# A nanobody at the surface of a plant glutaredoxin domain

Our starting design was a nanobody of 117 residues, seated against a mostly helical face of a glutaredoxin domain-containing protein from Mesangiospermae.

The target sequence: MDRVMKMASERAVVIFTLSSCCMCHTVTRLFCDLGVNALVHELDQDPRGKEMERALLKLLGRGPPVPAVFIGGKLVGGTNKIMSLHLGGELIPMLKNAGALWL

The starting nanobody, numbered sequentially along its chain: QWQLVESGGGLVQAGGSLRLSCTASGFTVRDRYHGWYRQTAGNEREWVAFIDLRGGTAYADSVKGRFTISRDNAKNTVYLQMNSLKPEDTAVYYCAAFSIRYERSSWGQGTPVTVSS

Here is the predicted structure of the unmutated complex.
């Protein structure tokens, strides 16, 4: 979806969310704790939010369409992927490579 | 050295419960992100549960509502309470910790869980 990909390119970290999504809050807080200034986009406040939600569901394949995390303009994944990368020690290097974190 | 030791695994009937423990030495569980992973033969490790620095939790969809992660700072231990177990939950369960301060993850050696039908 062109709108999703355009928005995902606007910042080093972009998180698509819904206001009703509990896991979206948890993921957003993780990035805040890491010192990342992520762009958080709430789909339910976007006129094209339903279209974007369908596009994210297709991009993610299975599970809920949010949270959907893009780093460096590339889809990384949802809750499961982000938590796995973080606990595995892979998330911070990925963020540094995208310019989202300094030393 | 920073170490994590898992315990509490074993054989249980479907519908049963187990509590896994993950005891830390060399660091405090209070100052770390913690989680549980599981691995079945021939597959990559699957994230199961996560607890942040503030006690906020997250769960994989496959275990949501059945598993609970918790932290006991006095015992320096993180727990995974597993209820309503299914044969699909059969795996080796691994505890993990991550420190932002040291940019370092630590893993336990795993505890096997078998759920028989």
């Amino acid at each position: 979806m062109d709108r999703v990909m355009k928005m995902a390119s606007e910042r080093a970290v972009v998180i698509f969310t819904l206001s009703s999504c509990c896991m979206c809050h948890t993921v957003t807080r993780l990035f805040c704790d890491l010192g990342v200034n992520a762009l958080v986009h709430e789909l339910d406040q976007d006129p094209r939010g339903k279209e974007m939600e369908r596009a994210l569901l297709k991009l993610l394949g299975r599970g809920p369409p949010v949270p959907a995390v893009f780093i460096g303009g590339k889809l990384v994944g949802g809750t499961n992927k982000i938590m796995s990368l973080h606990l595995g020690g892979e998330l911070i290097p990925m963020l540094k490579n995208a310019g989202a974190l300094w030393l | 050295q920073w170490q994590l030791v898992e315990s509490g695994g074993g054989l249980v009937q479907a519908g049963g419960s187990l509590r896994l423990s993950c005891t830390a030495s060399g660091f405090t569980v209070r100052d770390r992100y913690h989680g549980w992973y599981r691995q079945t033969a021939g597959n990559e490790r699957e994230w199961v549960a996560f607890i942040d620095l503030r006690g906020g939790t997250a769960y994989a969809d496959s275990v949501k509502g059945r598993f609970t992660i918790s932290r006991d700072n006095a015992k320096n231990t993180v727990y995974l309470q597993m209820n309503s177990l299914k044969p699909e939950d059969t795996a080796v369960y691994y505890c993990a910790a991550f420190s932002i301060r040291y940019e370092r993850s630590s893993w336990g050696q795993g505890t096997p869980v078998t759920v028989s039908s």

Every structure and outcome here is a computed prediction, unverified by experiment.

In the middle of the interface, the binder's Y37, W47, F50 and F98 lay along the target's stretch from N80 to I92. To one side, the binder's Y33, R54 and I100 gathered around the target's D33, while the binder's E103 formed a salt bridge with the target's K96. Each candidate made one change to the parent sequence, meaning the best design so far, and was compared with it.

## CDR2 and CDR3 across the binding face

Once F to Y at position 50 was adopted in CDR2, the binder was predicted to hold the target more tightly. The ring stayed against the target's M83 and L87 and traded H86 for T26. Tyrosine's hydroxyl may suit that more polar neighbor, though the binder's Y37 and S105 also gained hydrogen bonds to the target backbone. This became the parent sequence.

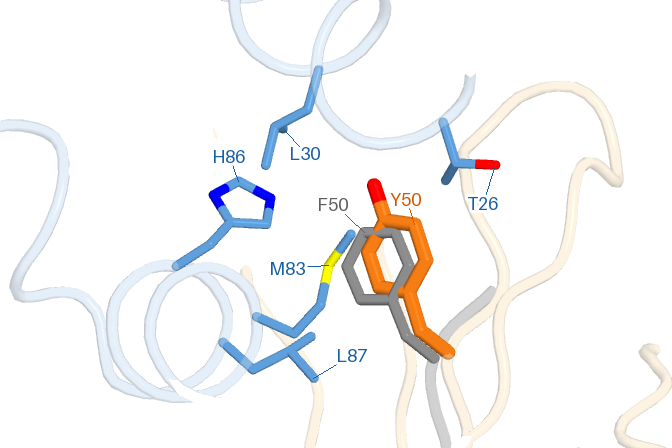
F to Y at position 50, with the old side chain gray, the new one orange, and target residues T26, L30, M83, H86 and L87 blue. These views use one predicted model apiece and draw its polar contacts as dashes; only those that persist from model to model count as bonds in the text.

All told, F to N at position 98, in CDR3, gave weaker predicted binding. Phenylalanine had covered the target's H86, L87, G89 and I92, a patch that a short, polar asparagine probably could not span. The candidate had no reliable placement on the target, and F98 stayed.

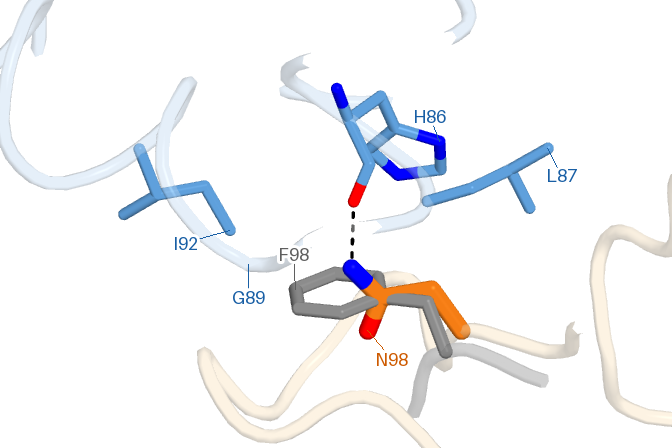
F to N at position 98, with target residues H86, L87, G89 and I92.

Under Y to W at position 59, in CDR2, the modelled interface became stronger. Tyrosine had only grazed the target's M23, whereas the broader tryptophan rested against it, plausibly burying more of that nonpolar side chain. Elsewhere, the binder's S105 gained a hydrogen bond, while its Y33 and Y37 each gave one up. The parent sequence now carried Y50 and W59.

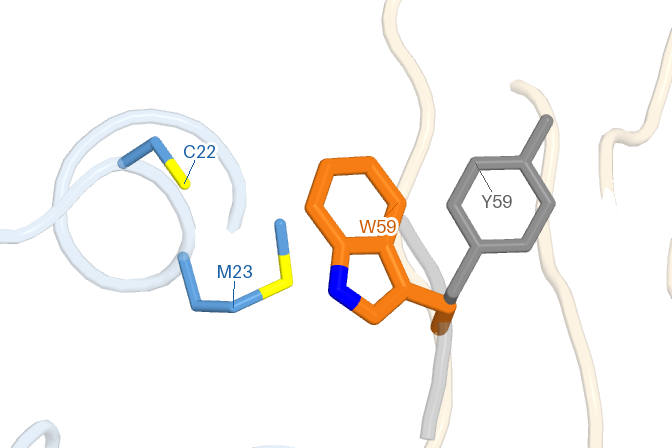
Y to W at position 59, beside the target's C22 and M23.

The predicted effect of S to L at position 105, in CDR3, was reduced engagement with the target. Serine had hydrogen-bonded to the backbone of the target's L87, G88 and G89. Leucine merely leaned on G88, and the binder's F98 and E103 lost some packing, suggesting that the added bulk disturbed its neighbors. S105 was retained.

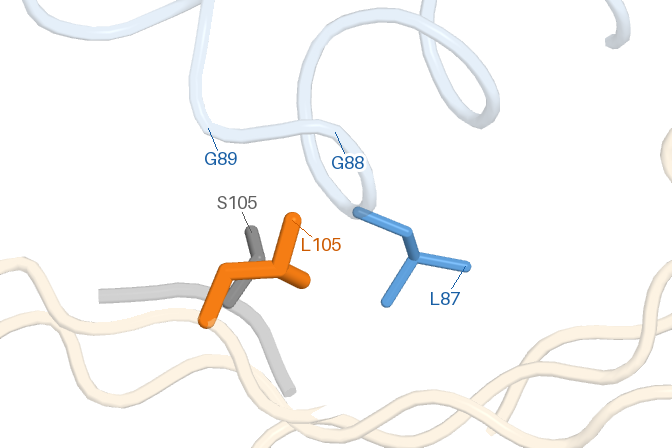
S to L at position 105, with target residues L87, G88 and G89.

## Around the target's L87

With G to D at position 35 in place in CDR1, the binder was expected to bind far more loosely. Glycine had just brushed the target's L87, and with aspartate no dependable complex emerged. A charge beside that leucine would be costly, although losing glycine may itself have mattered. The parent sequence stood.

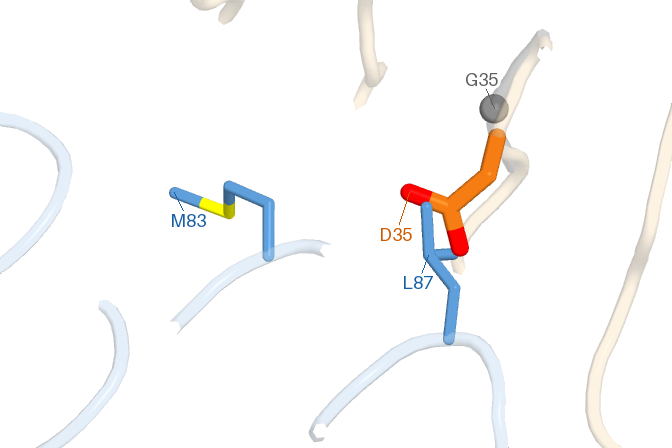
G to D at position 35, laid onto the earlier design's pose near the target's M83 and L87.

Overall, S to D at position 105 left predicted binding far weaker. Where serine had bonded to the target backbone from L87 to G89, aspartate yielded no trustworthy arrangement to inspect. One plausible reading is that a carboxylate sat badly against backbone carbonyl oxygens. The change was dropped.

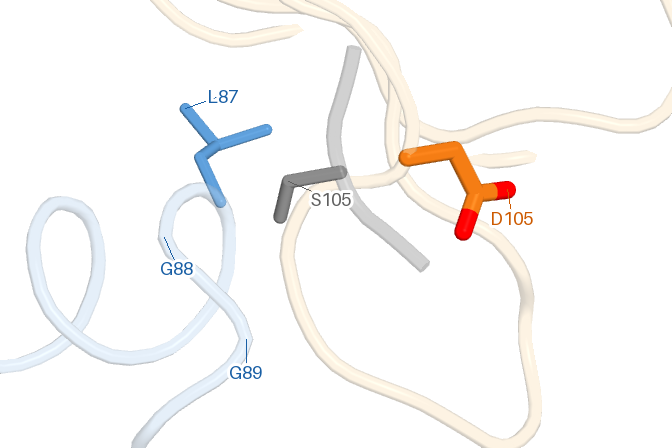
S to D at position 105, laid onto the earlier design's pose beside the target's L87, G88 and G89.

Under A to K at position 97, in CDR3, the computed interface weakened. Alanine had been in marginal contact with the target's L87, and lysine found no lasting partner. Despite gains around the target's D33 and R29, the binder's Y33 and Y50 slipped off the target's H86, and its Y37 lost a hydrogen bond to the target's S84. The long side chain may have shifted the seating, and A97 stayed.

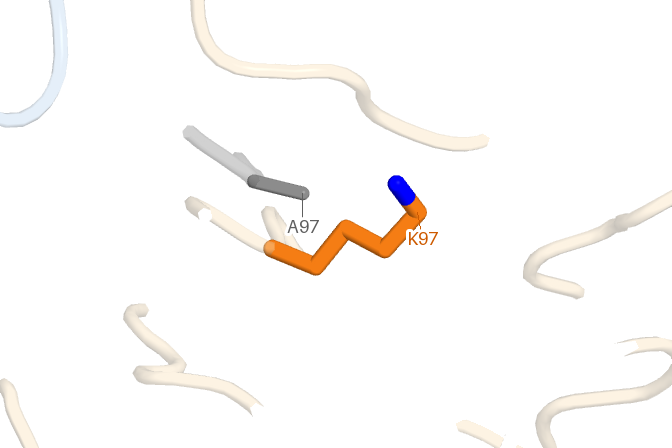
A to K at position 97, with no target residue near enough to draw.

For G to Y at position 35, predicted engagement fell below that of the parent sequence. Unlike glycine, tyrosine pressed against the target's L87 and hydrogen-bonded to H86. But the binder's Y50 lost its hold on those same residues, so the new ring may have competed with an existing one. It was not kept.

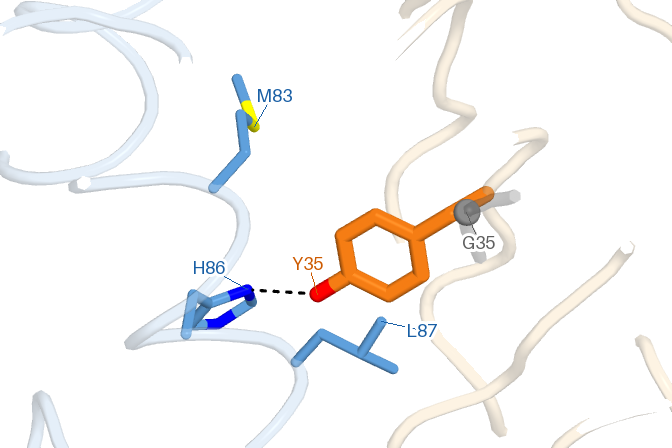
G to Y at position 35, with target residues M83, H86 and L87.

Once F to R at position 98 was introduced, the modelled binder held on more loosely. Arginine still reached the target's H86, L87 and G89, even adding a hydrogen bond to the H86 backbone. However, it lost the target's I92, as did the binder's E103. That isoleucine apparently preferred a nonpolar ring, and F98 remained.

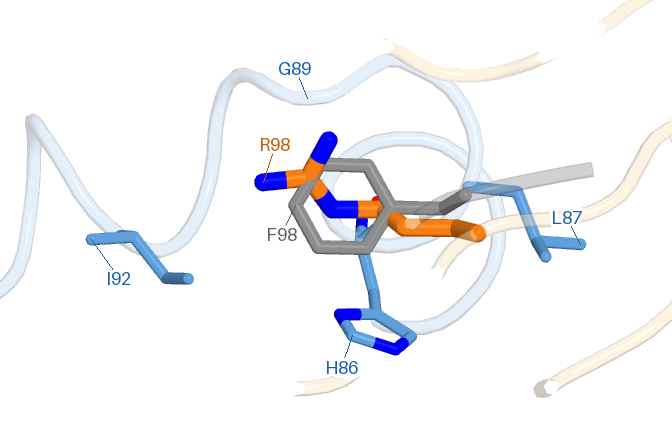
F to R at position 98, among the target's H86, L87, G89 and I92.

On balance, S to A at position 105 made no real difference to predicted binding. Alanine gave up serine's hydrogen bonds to the target backbone and simply nestled against the target's G88. Taken with leucine and aspartate, this suggested that being small and uncharged mattered more here than those bonds. The parent sequence kept serine.

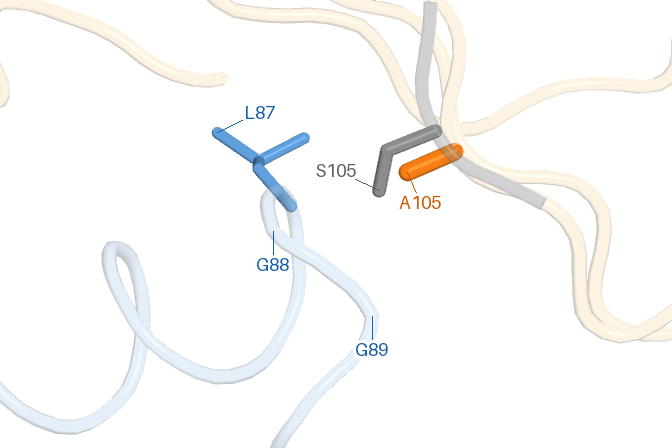
S to A at position 105, beside the target's L87, G88 and G89.

Under G to P at position 35, the predicted interface became far weaker. Glycine's light touch on the target's L87 gave way to a complex that could not be modelled with confidence. Proline restricts the backbone and removes an amide hydrogen, either of which could have distorted this part of the nanobody. Glycine stayed.

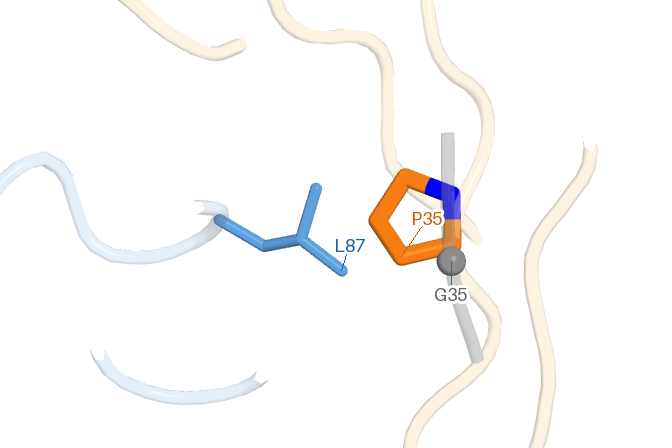
G to P at position 35, next to the target's L87.

## The CDR2 side of the interface

The effect of R to F at position 54 was computed engagement comparable to the parent sequence's. Arginine had made a salt bridge with the target's D33 while sitting near the like charge of its R29. Phenylalanine lay against R29 instead, so losing an attraction and a repulsion together may have cancelled out. R54 was retained.

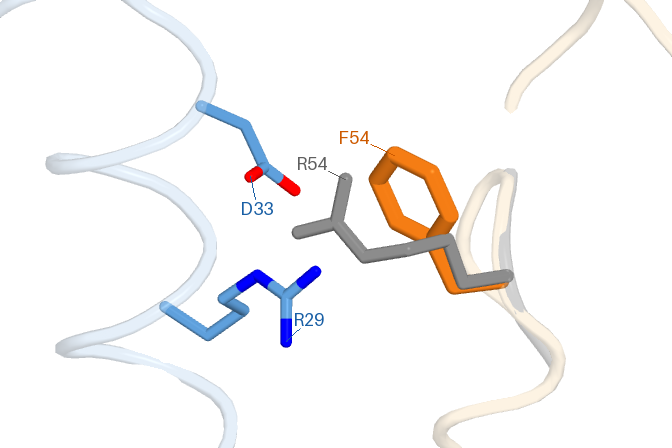
R to F at position 54, with the target's R29 and D33.

With T to N at position 57 in place, the binder was predicted to bind much as before. Both residues hydrogen-bonded to the target's T26 through their own backbone, which probably explains why the side chain mattered little. The parent sequence was unchanged.

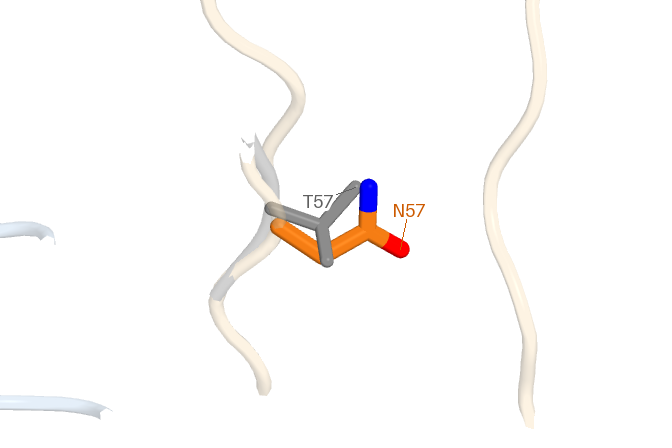
T to N at position 57, with no target residue close enough to show.

All told, Y to N at position 50 bound more weakly in the prediction. In the parent sequence, tyrosine spanned the target's T26, M83, H86 and L87, whereas asparagine reached only L87. The binder's A58 also lost the target's M23. A short amide seemed unable to replace the ring's surface, and Y50 stayed.

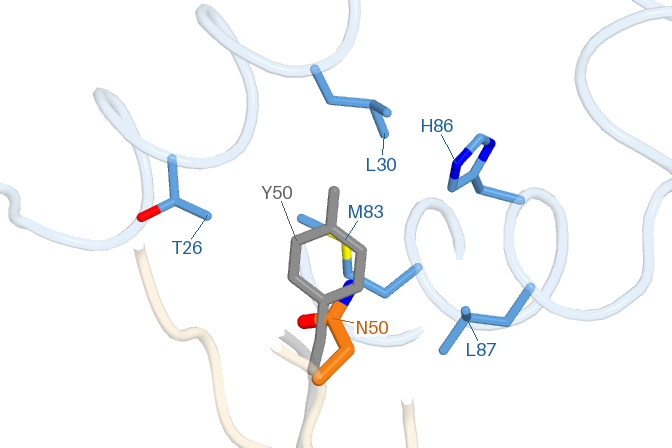
Y to N at position 50, with target residues T26, L30, M83, H86 and L87.

Under Y to S at position 50, the modelled interface also weakened. Tyrosine's broad contact shrank to a faint brush with the target's M83 and L87, and the binder's T57 lost its bond to the target's T26. A hydroxyl without the ring was apparently not enough, so the candidate was set aside.

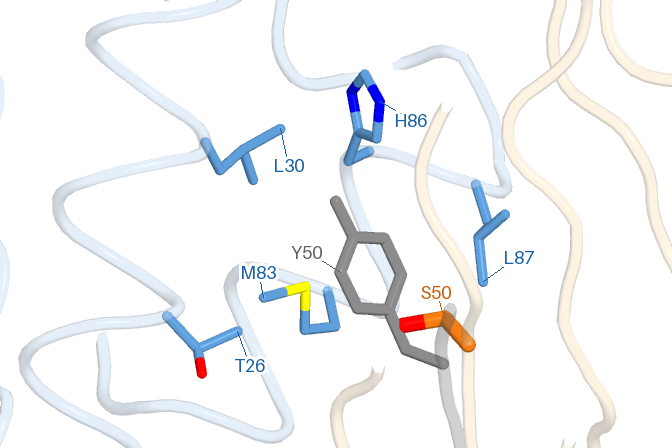
Y to S at position 50, facing the target's T26, L30, M83, H86 and L87.

The effect of Y to P at position 50 was a large drop in predicted engagement. No convincing bound arrangement remained. Proline removed the ring that had covered the target's M83 and L87, and may also have strained the binder's backbone. The parent sequence again kept tyrosine.

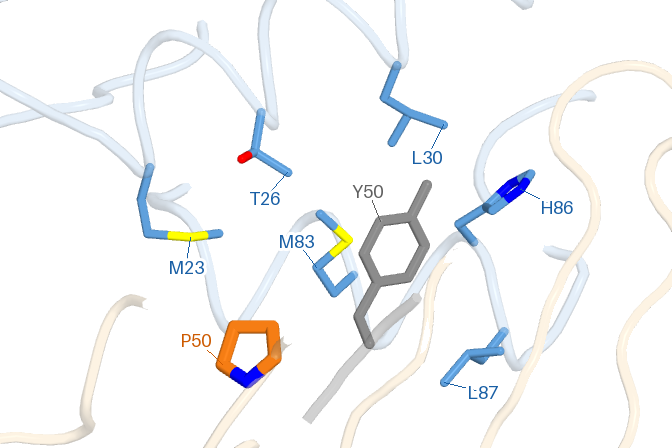
Y to P at position 50, with target residues including T26, M83, H86 and L87.

Once A to N at position 58 was made, the binder was expected to bind far more loosely. Alanine had sat against the target's M23, while the asparagine candidate could not be placed reliably. Perhaps this spot had room only for something small and nonpolar, though a single change could not separate size from polarity. A58 remained.

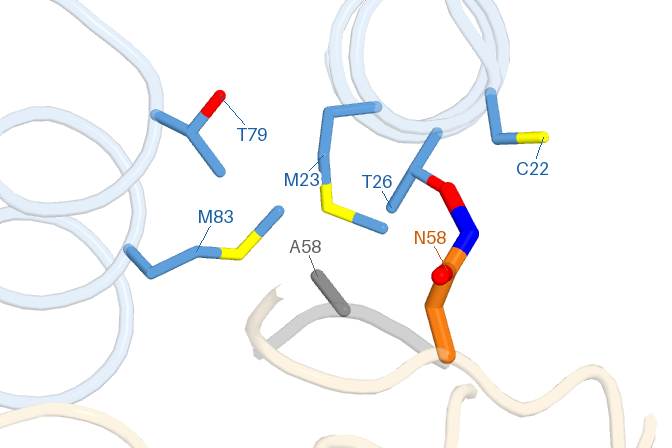
A to N at position 58, near the target's C22, M23, T26, T79 and M83.

## The CDR1 side of the interface

Overall, G to S at position 35 gave much weaker predicted binding. Glycine had scarcely met the target's L87, yet even this small addition left the binder's placement uncertain. The contacts did not explain why serine fared worse than bulky tyrosine. Glycine was kept.

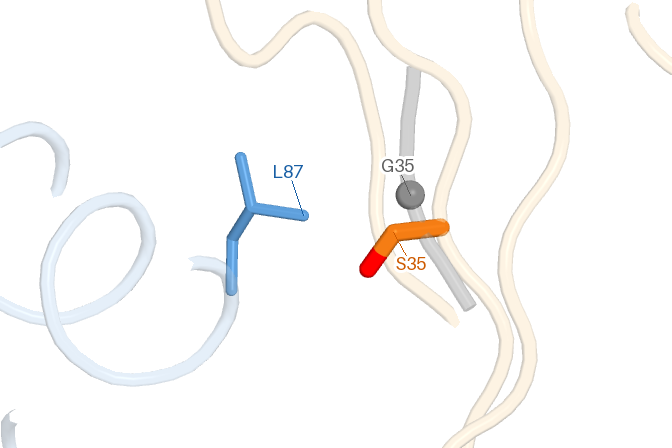
G to S at position 35, beside the target's L87.

Under Y to H at position 33, the predicted interface became far stronger. Tyrosine had rested on the target's L30 and H86. Histidine left L30, but lay against the target's D33 and H86 and hydrogen-bonded to both. Its compact ring can donate and accept hydrogen bonds, which may suit it to bridging that polar pair. The binder's I100 also gained contact with the target's D33, while its Y50 let go of the target's H86. This change was carried forward.

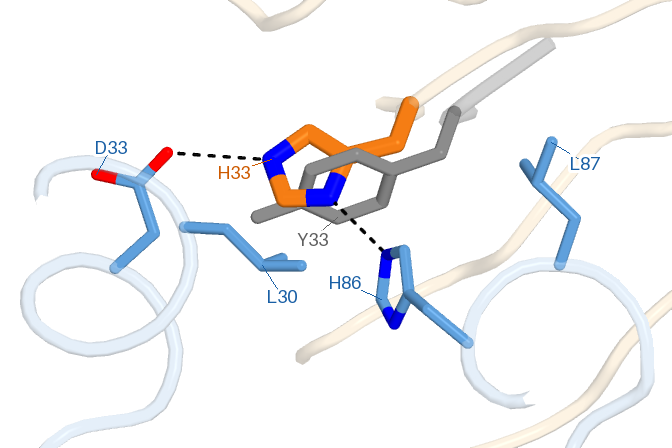
Y to H at position 33, with target residues L30, D33, H86 and L87.

## The interface as a whole

The best design combined H33, Y50 and W59. It ranked far above the start in predicted binding, and its interface was modelled with confidence.

Its sequence: QWQLVESGGGLVQAGGSLRLSCTASGFTVRDRHHGWYRQTAGNEREWVAYIDLRGGTAWADSVKGRFTISRDNAKNTVYLQMNSLKPEDTAVYYCAAFSIRYERSSWGQGTPVTVSS

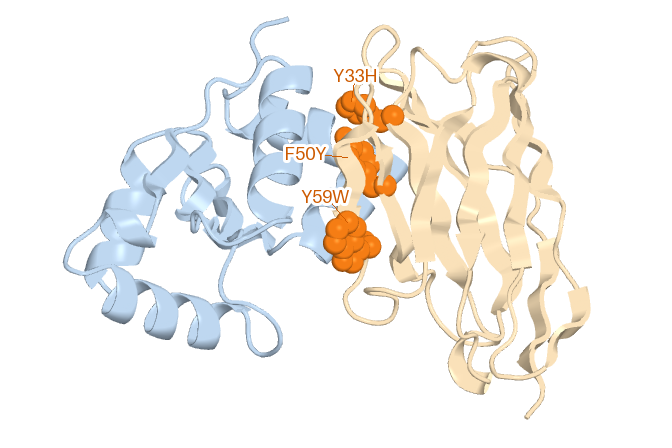
The whole final complex, with the target pale blue, the binder pale orange, and side chains that differ from the start as orange spheres.

So what did this target want from a binder? The predictions favored aromatic cover for its nonpolar surface: tyrosine at binder position 50 over the target's T26, M83 and L87, phenylalanine at 98 reaching its I92, and tryptophan at 59 against its C22 and M23. Beside these, they favored histidine at 33, linking the target's D33 and H86. The binder's framework residues Y37 and W47, along with I100 and E103, also supported the modelled interface, although no alternatives were tried there.

Between the large side chains, the predictions favored small ones: glycine at binder position 35, alanine at 58 and 97, and serine or alanine at 105. Positions 54 and 57 each tolerated the one alternative tried.

They argued against short polar replacements for the rings at 50 and 98, proline at 35 or 50, added bulk at the small positions, and the charges tried at 35, 97, 98 and 105. An extra hydrogen bond did not by itself mean tighter predicted binding, and seemed to help only when the side chain also fitted among its neighbors.